# Designing a minibinder for a bacteriocin immunity protein

A methionine sits near the end of a helix in a bacteriocin immunity protein from Lactiplantibacillus, offering a greasy side chain on a surface studded with arginines. That surface is the site for our 63-residue, two-helix minibinder. All structures here are computed, and each binding change reflects a prediction model's assessment of the interface, with nothing measured.

The target: MFLKSKRPAILNQVGDLVQNSTISPAERQLLLAAQKGLASGHYDEQVAQQLKRQLSVLAMNRHLTPAMTSFFIELSRQYLGYGQRGMVSLW

The starting binder: SSPDDDAFIDAALDATDGILKEAERVLEESDSPEARRQYSRLTSLALEIMQNDWDEYLRRKRQ

Predicted structure:
């Protein structure tokens, strides 16, 4: 572990979940895209809001696995206010 | 997705945020077994609402 986090923030769990064998290929691709966004220097909040939106589509279609359902709920809770100010731009 | 789909998803997330804000308050005030059960009820409710509203949206979109 090269980088240190101030806390086990929900976005720090992305790396663990990408390697979790129980998640679906669709879920893994969304997590990989989020990882890439964070590594590319995009703001954490923007990455989180995009991931939250993408996972909500899977959730609404009943395509979230149990591990990702728990993650989605926690991500949504920690990044409340999606669209509250006339929509966070999907950069 | 279509602009209509995007608008629906945004609205659904806004509605869900309200329920999740209440769920957060429940756990912030207590870590009792009762509070954890209420948290589970609220998060399950949020998912159920999203799924049911999405099903109805897709039915209507089929025209």
């Amino acid at each position: 572990m090269f980088l240190k986090s101030k806390r086990p923030a929900i976005l720090n769990q992305v790396g663990d979940l990408v390697q979790n064998s129980t998640i679906s290929p669709a879920e893994r691709q969304l997590l990989l895209a989020a990882q890439k966004g964070l590594a590319s220097g995009h703001y954490d909040e923007q990455v989180a809001q995009q991931l939250k939106r993408q996972l909500s589509v899977l959730a609404m279609n009943r395509h979230l696995t149990p591990a990702m359902t728990s993650f989605f709920i926690e991500l949504s809770r920690q990044y409340l206010g999606y669209g509250q100010r006339g929509m966070v731009s999907l950069w | 997705s279509s602009p209509d789909d995007d608008a629906f998803i945004d609205a659904a997330l806004d509605a869900t945020d309200g329920i999740l804000k209440e769920a957060e308050r429940v756990l912030e005030e207590s870590d009792s077994p009762e509070a954890r059960r209420q948290y589970s009820r609220l998060t399950s409710l949020a998912l159920e609402i999203m799924q049911n509203d999405w099903d109805e949206y897709l039915r209507r979109k089929r025209q």

The methionine is the target's M60. Substitutions are always in the binder, and each variant is built on the best design so far and compared with it.

## Around the target's R77 and I73

What does K21R+E24N+T43M do to the starting design? The binder's K21 rests on the target's L80, E24 forms a salt bridge with R77, and T43 lies against I73. Predicted affinity is lower. The new residues keep the same partners, with N24 hydrogen bonding to R77, but the binder's D17 loses its salt bridge to the target's K52 and its packing on L80. Those indirect losses may explain the drop.

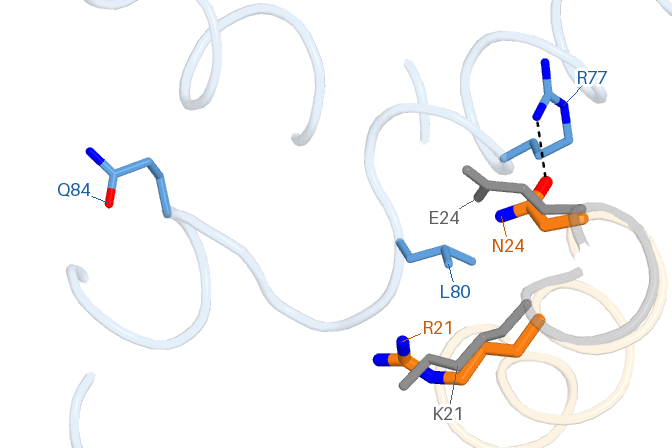
E24N and K21R near the target's R77, L80 and Q84, with old side chains in gray, new ones in orange and target residues in blue. Only one of the repeated predictions is pictured each time, with dashes for its possible hydrogen bonds; only those that persist from model to model count as bonds in the text.

What if E24N comes with different companions, as G18A+E24N+N52R? Besides E24's salt bridge, little is at stake: G18 has no steady contact, and N52 only grazes the target's R62. Predicted affinity is higher, and this becomes the best design so far. N24 now hydrogen bonds to both the side chain and backbone of the target's R77, and the binder's L20 also packs against that arginine. Alanine may stabilize the helix better than glycine, too, so the credit cannot be assigned to one substitution.

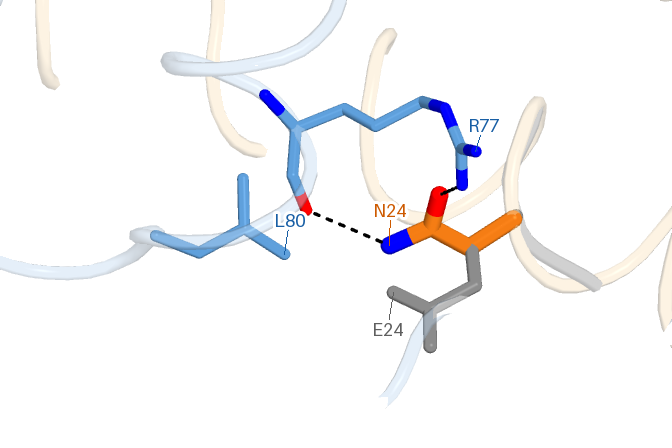
E24N beside the target's R77 and L80, with the old binder laid onto the new pose.

How does R36N+T43N+R52K fare? The binder's R36 makes no lasting contact, T43 touches the target's I73, and R52 brushes the target's R62. The variant has lower predicted affinity. Its contacts are essentially unchanged and offer no explanation, though the more polar asparagine may be a poorer neighbor for isoleucine.

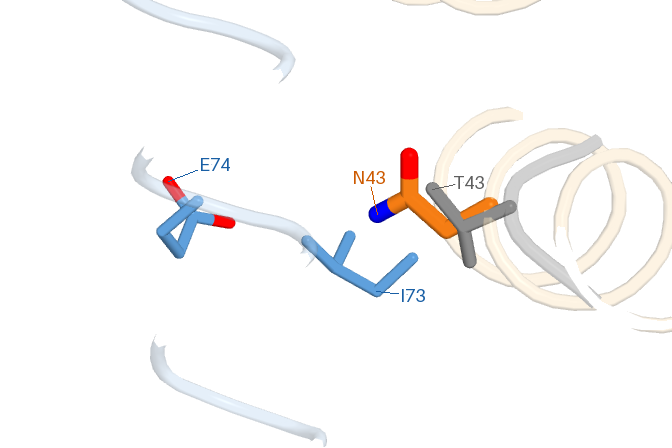
T43N next to the target's I73 and E74.

## The patch around M60 and F72

What happens with D14R+L47K+Q51E? D14 has no steady partner, and L47 lightly touches the target's A59 and T69. Q51 hydrogen bonds to the backbone of A59 and packs against the target's M60 and R62. Predicted affinity is far lower, and the model cannot place the binder with confidence. Plausibly, lysine is costly beside a hydrophobic patch, while glutamate lacks the amide that lets glutamine donate a hydrogen bond.

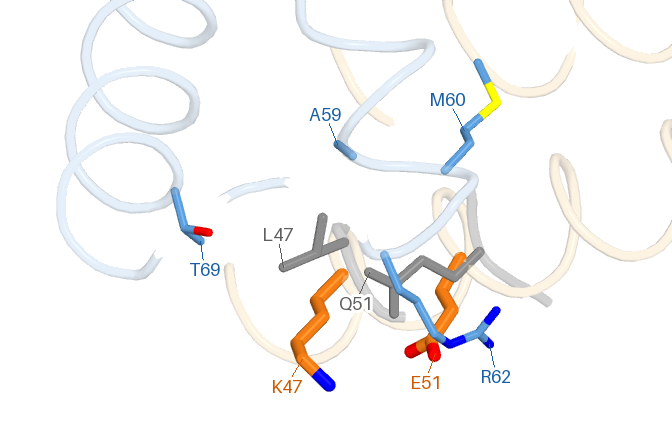
L47K and Q51E near the target's A59, M60, R62 and T69, with the variant laid onto the earlier design's pose.

And K21H+V26I+M50L? K21 leans on the target's L80, V26 has no regular contact, and M50 spans the target's S56, M60 and F72. Here predicted affinity is lower. H21 still meets L80, but L50 no longer reaches S56, and the binder's I9 loses the target's V57. Branched leucine may fit this space less well than long, flexible methionine.

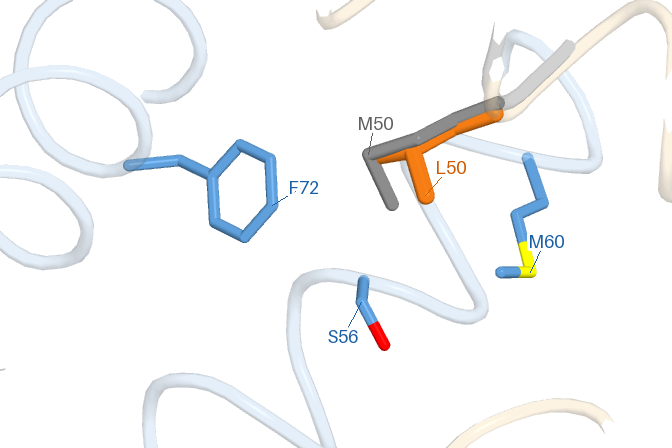
M50L among the target's S56, M60 and F72.

What about M50L as part of S2D+N24E+M50L? S2 sits in a loop without a target partner, N24 hydrogen bonds to the target's R77, and M50 covers S56, M60 and F72. This time predicted affinity is far lower. The same S56 and V57 contacts vanish, and E24 merely packs on R77 without recovering its original salt bridge. Losing the hydrogen bonds probably compounds the poorer packing.

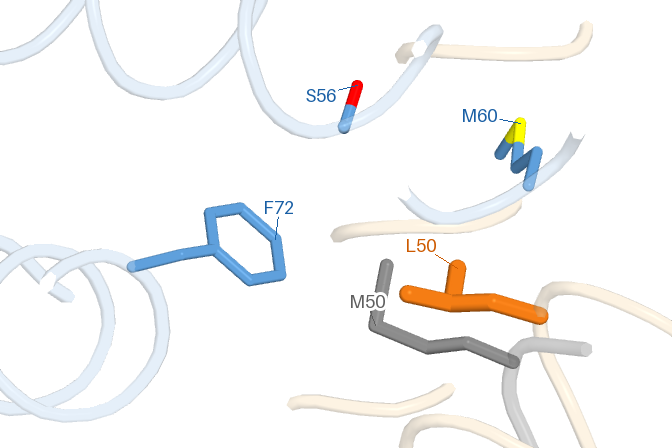
M50L with the target's S56, M60 and F72.

## The target's R53 and R62

What comes of D6N+Y39A+S40A? D6 holds the target's R53 through a salt bridge and a backbone hydrogen bond, Y39 lies against R77, and S40 has no steady contact. The result is lower predicted affinity. N6 still hydrogen bonds to R53 but cannot pair charges with it, and A39 loses touch with the target. Either loss could be responsible.

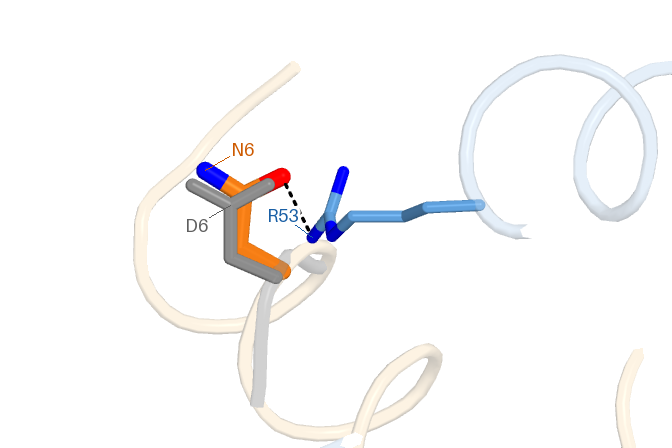
D6N beside the target's R53.

How does the interface respond to D10L+L13W? D10 forms a salt bridge with the target's R53, and L13 nestles against K52, R53 and S56. Predicted affinity is much lower, and no reliable pose emerges. Tryptophan may be too bulky for leucine's place, and the variant also removes a charged partner for R53.

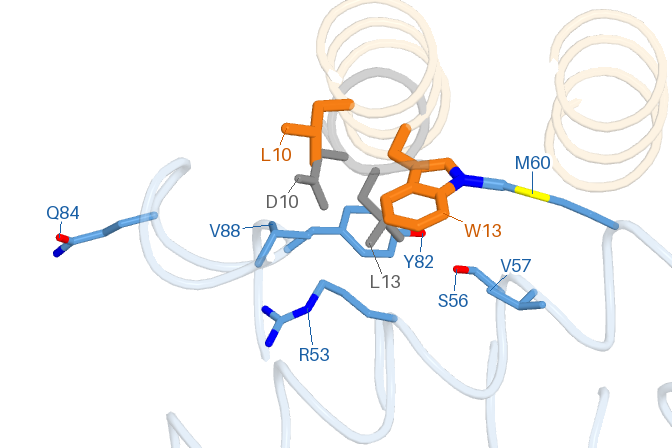
L13W and D10L near the target's R53, S56, V57, M60 and Y82.

Where does A12R+D14G+Q51R lead? A12 just brushes the target's M60, D14 has no steady partner, and Q51 meets the target's A59, M60 and R62. It leads to far lower predicted affinity, despite new contacts from the binder's L13 and D17 to the target's Y82. R51 keeps glutamine's contacts but brings a positive charge close to the target's R62. Repulsion is a likely cause, and glycine may also loosen the first helix.

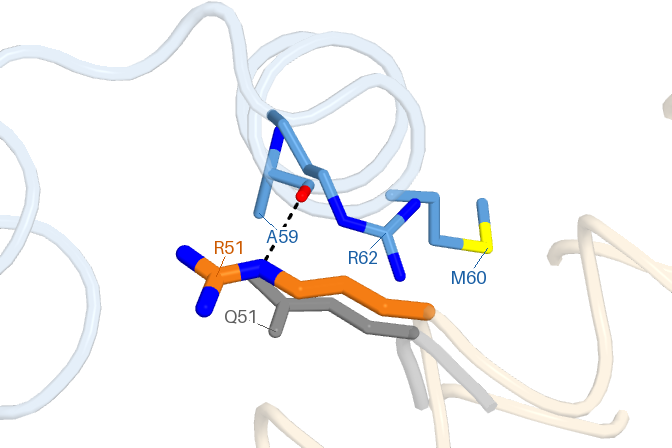
Q51R next to the target's A59, M60 and R62.

## Along the binder's two helices

What does S40A+A46M change? Neither S40 nor A46 is in steady contact with the target. Predicted affinity is higher, making this the best design so far. M46 just reaches the target's F72 and I73, while A40 remains out of contact and the binder's D17 loses its salt bridge to the target's K52. Those contacts hardly explain the gain, but methionine may fill out the hydrophobic surface and alanine may steady the helix.

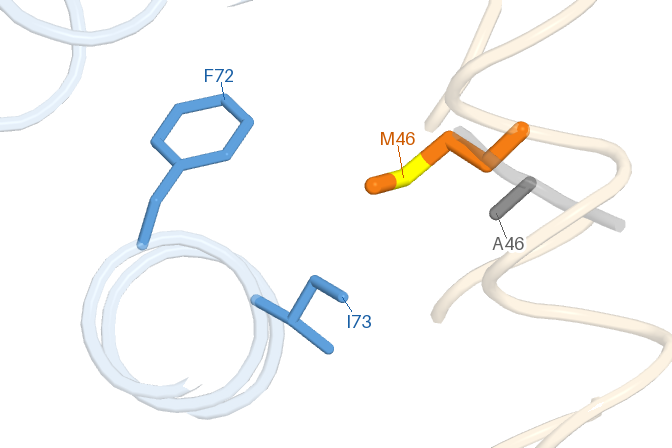
A46M near the target's F72 and I73.

Does L27K+D55E make a difference? L27 skims the target's R77, and D55 forms a salt bridge with the target's R62. Predicted affinity is about the same, so neither substitution is kept. E55 preserves the bridge, and the binder's Q51 gains a hydrogen bond to the same arginine. K27 packs against R77 despite their like charges, a cost that may be small or offset by the new bond.

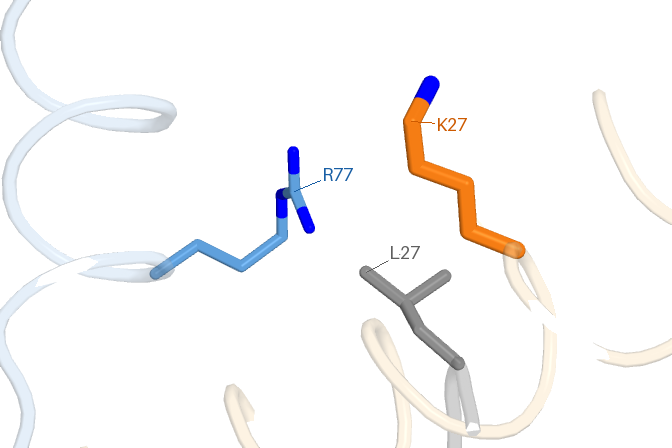
L27K beside the target's R77.

What follows from D17E+Y39W+D55N? D17 touches the target's L80 and hydrogen bonds to the backbone of G81. Y39 hydrogen bonds to the target's E74 and packs on R77, while D55 pairs with the target's R62. Predicted affinity is far lower, and the binder's placement becomes uncertain. Lengthening an acid, replacing tyrosine with a larger ring and neutralizing a salt bridge could each contribute.

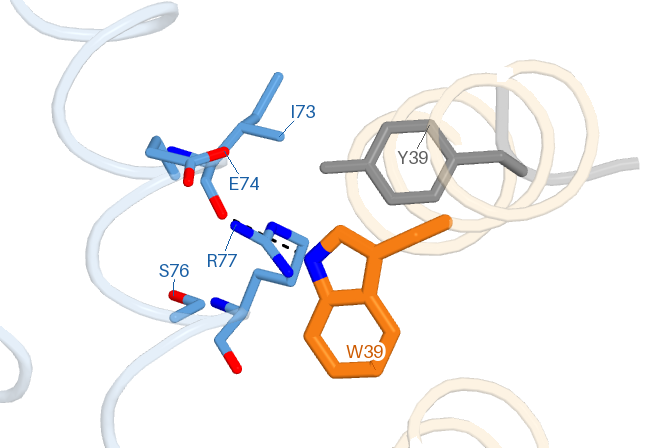
Y39W near the target's I73, E74, S76 and R77.

How about L13Y+D14N+L20D? L13 rests on the target's R53 and S56, D14 now hydrogen bonds to the backbone of G83, and L20 lies across S76, R77 and L80. Predicted affinity comes out much lower. The pose shifts, with Y13 hydrogen bonding to the target's S56 and touching Y82. N14 and D20 make no steady contact, and the binder's K21 and N24 lose their packing and hydrogen bonds, respectively. Putting a charge in place of L20 probably helps detach this end.

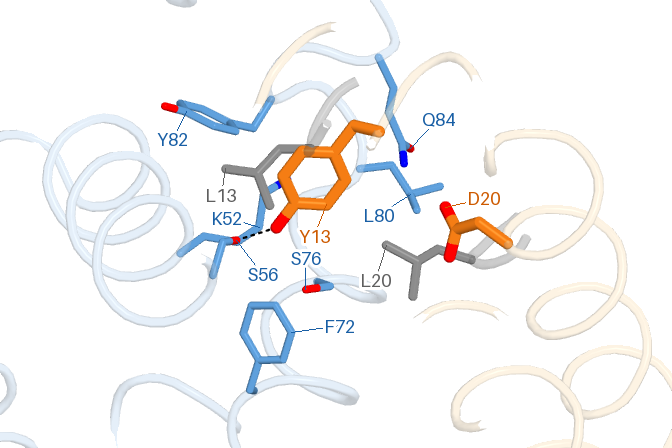
L13Y and L20D near the target's K52, S56, S76, L80 and Y82.

## The binder's acidic stretch

What is the effect of D6N+R62A? D6 packs against the target's R53 and binds it by salt bridge and backbone hydrogen bond. The binder's own R62 has no steady contact. Predicted affinity is essentially unchanged, and the variant is set aside. N6 keeps hydrogen bonds to R53, which may be enough. Since S40A also appears in an improved design, Y39A becomes the leading suspect in D6N+Y39A+S40A.

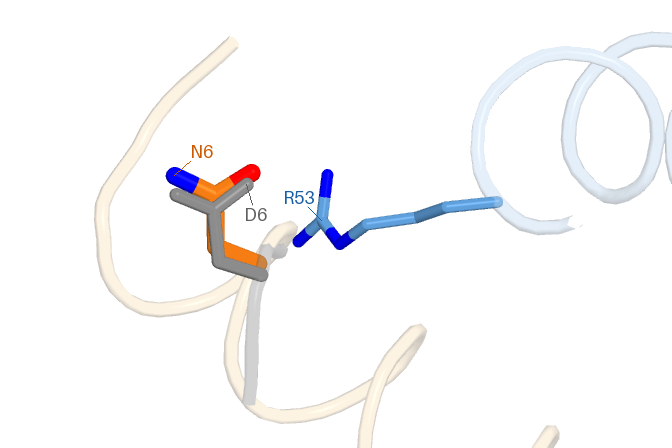
D6N with the target's R53.

What if the acids are lengthened, as in D10E+D14E+D55E? D10 pairs with the target's R53, D14 with the backbone of G83, and D55 with the target's R62. Predicted affinity holds about level, so the aspartates stay. E10 loses its bridge, while E14 trades G83 for a salt bridge with the target's R85. E55 keeps its partner, to which Q51 again adds a hydrogen bond. The gains and losses may roughly cancel.

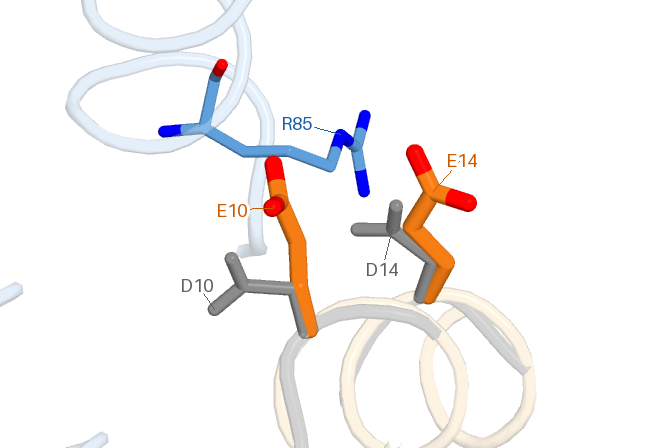
D14E and D10E with the target's R85, the old binder laid onto the new pose.

How does I9F+D17E+L58M turn out? I9 fits against the target's R53, V57 and M60, D17 meets L80 and G81, and L58 has no steady partner. Predicted affinity is far lower. E17 retains aspartate's contacts, but F9 leaves R53 and V57, touching the target's M60, L90 and W91 instead. The binder's D6 loses its whole hold on R53, suggesting that the larger ring displaces the start of the helix.

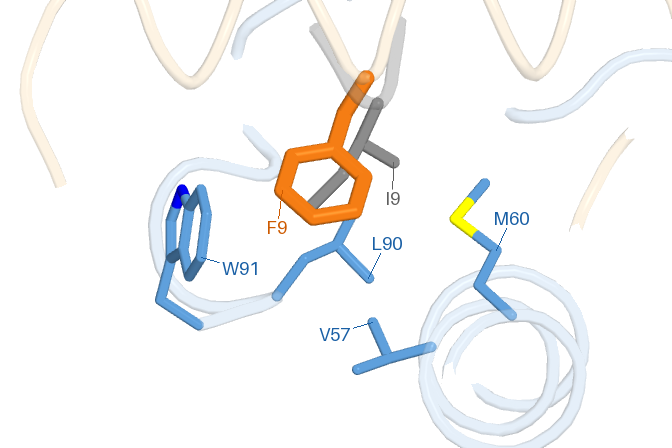
I9F near the target's V57, M60, L90 and W91, with the old binder laid onto the new pose.

## The surface from E74 to L80

What does L20V+Y39M+Q51E bring? L20 covers the target's S76, R77 and L80, Y39 engages E74 and R77, and Q51 meets the target's A59, M60 and R62. The variant shows much lower predicted affinity. V20 keeps leucine's partners, but M39 loses E74 and only grazes R77, and N24 loses its bond to that arginine's backbone. E51 gains a salt bridge to the target's R62 while giving up A59. The new charge pair seemingly cannot make up for the lost hydrogen bonds.

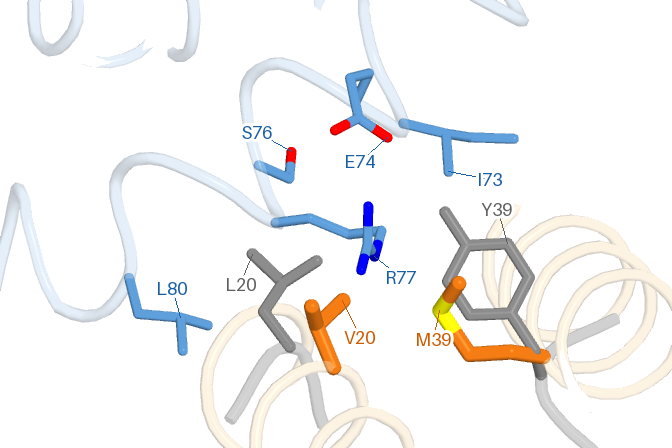
L20V and Y39M near the target's I73, E74, S76, R77 and L80.

What happens with D10A+L20F+M50A? D10 pairs with the target's R53, L20 sits on S76, R77 and L80, and M50 on S56, M60 and F72. Predicted affinity is far lower, with no dependable pose. Alanine likely leaves a hollow at position 50, and phenylalanine may crowd position 20. The lost salt bridge is a weaker suspect, since the D10E variant manages without it.

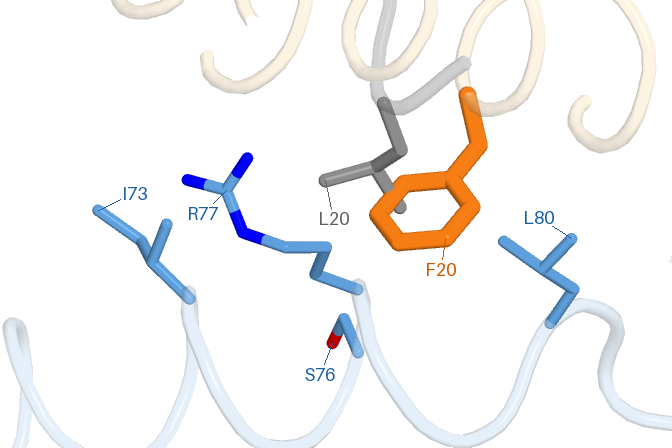
L20F among the target's I73, S76, R77 and L80.

And L13P+D14Q+L27F? L13 packs against the target's R53 and S56, D14 bonds to the backbone of G83, and L27 lightly touches R77. Predicted affinity is much lower, and the model finds no convincing arrangement. Proline is the likeliest cause, because it cannot donate the backbone hydrogen bond that a helix needs.

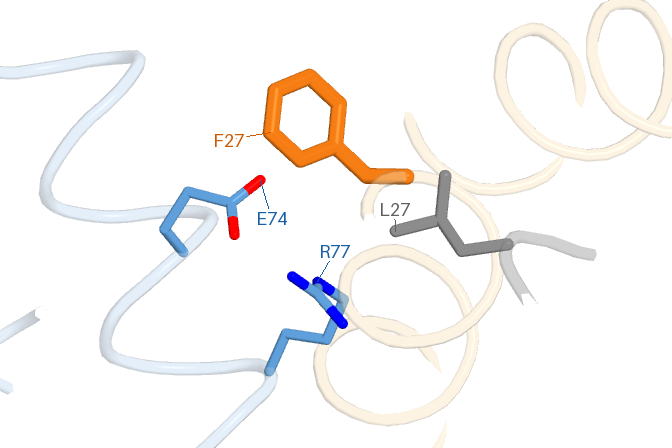
L27F near the target's E74 and R77, with the variant laid onto the earlier design's pose.

## What this target wants from a binder

The best design overall carries G18A+E24N+S40A+A46M+N52R. Its predicted affinity is far higher than the starting binder's, and its interface is modelled with confidence.

Its sequence: SSPDDDAFIDAALDATDAILKEANRVLEESDSPEARRQYARLTSLMLEIMQRDWDEYLRRKRQ

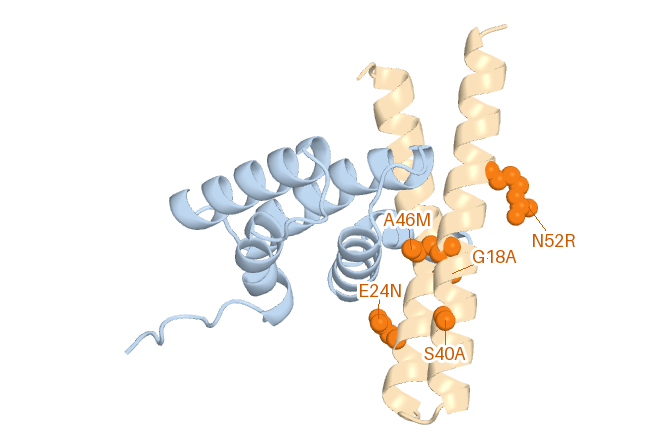
The final complex, with the target in pale blue, the binder in pale orange and side chains that differ from the start as orange spheres.

The predictions favor medium-sized hydrophobic side chains along the binder's first helix: I9 against the target's V57 and M60, L13 against R53 and S56, and L20 across S76, R77 and L80. On the second helix they favor M50 between the target's S56, M60 and F72, with L47 on F72 and M46 at the edge. The binder's W54, never varied, covers the target's M60 and hydrogen bonds to N61.

Around that core, the predictions favor well-placed hydrogen bonding groups: N24 for the target's R77, Y39 for E74, Q51 for the backbone of A59, and D17 for the backbone of G81. Acids at binder positions 6, 10, 14 and 55 suit the nearby arginines, but there is latitude, with asparagine tolerated at 6 and glutamate at the others.

The choices to avoid are aromatic rings at binder positions 9, 13 and 20, charges at 20, 47 and 51, a shorter side chain at 50, loss of the tyrosine at 39, and proline within a helix. Because every variant combines substitutions, these preferences are inferences from patterns in the predictions.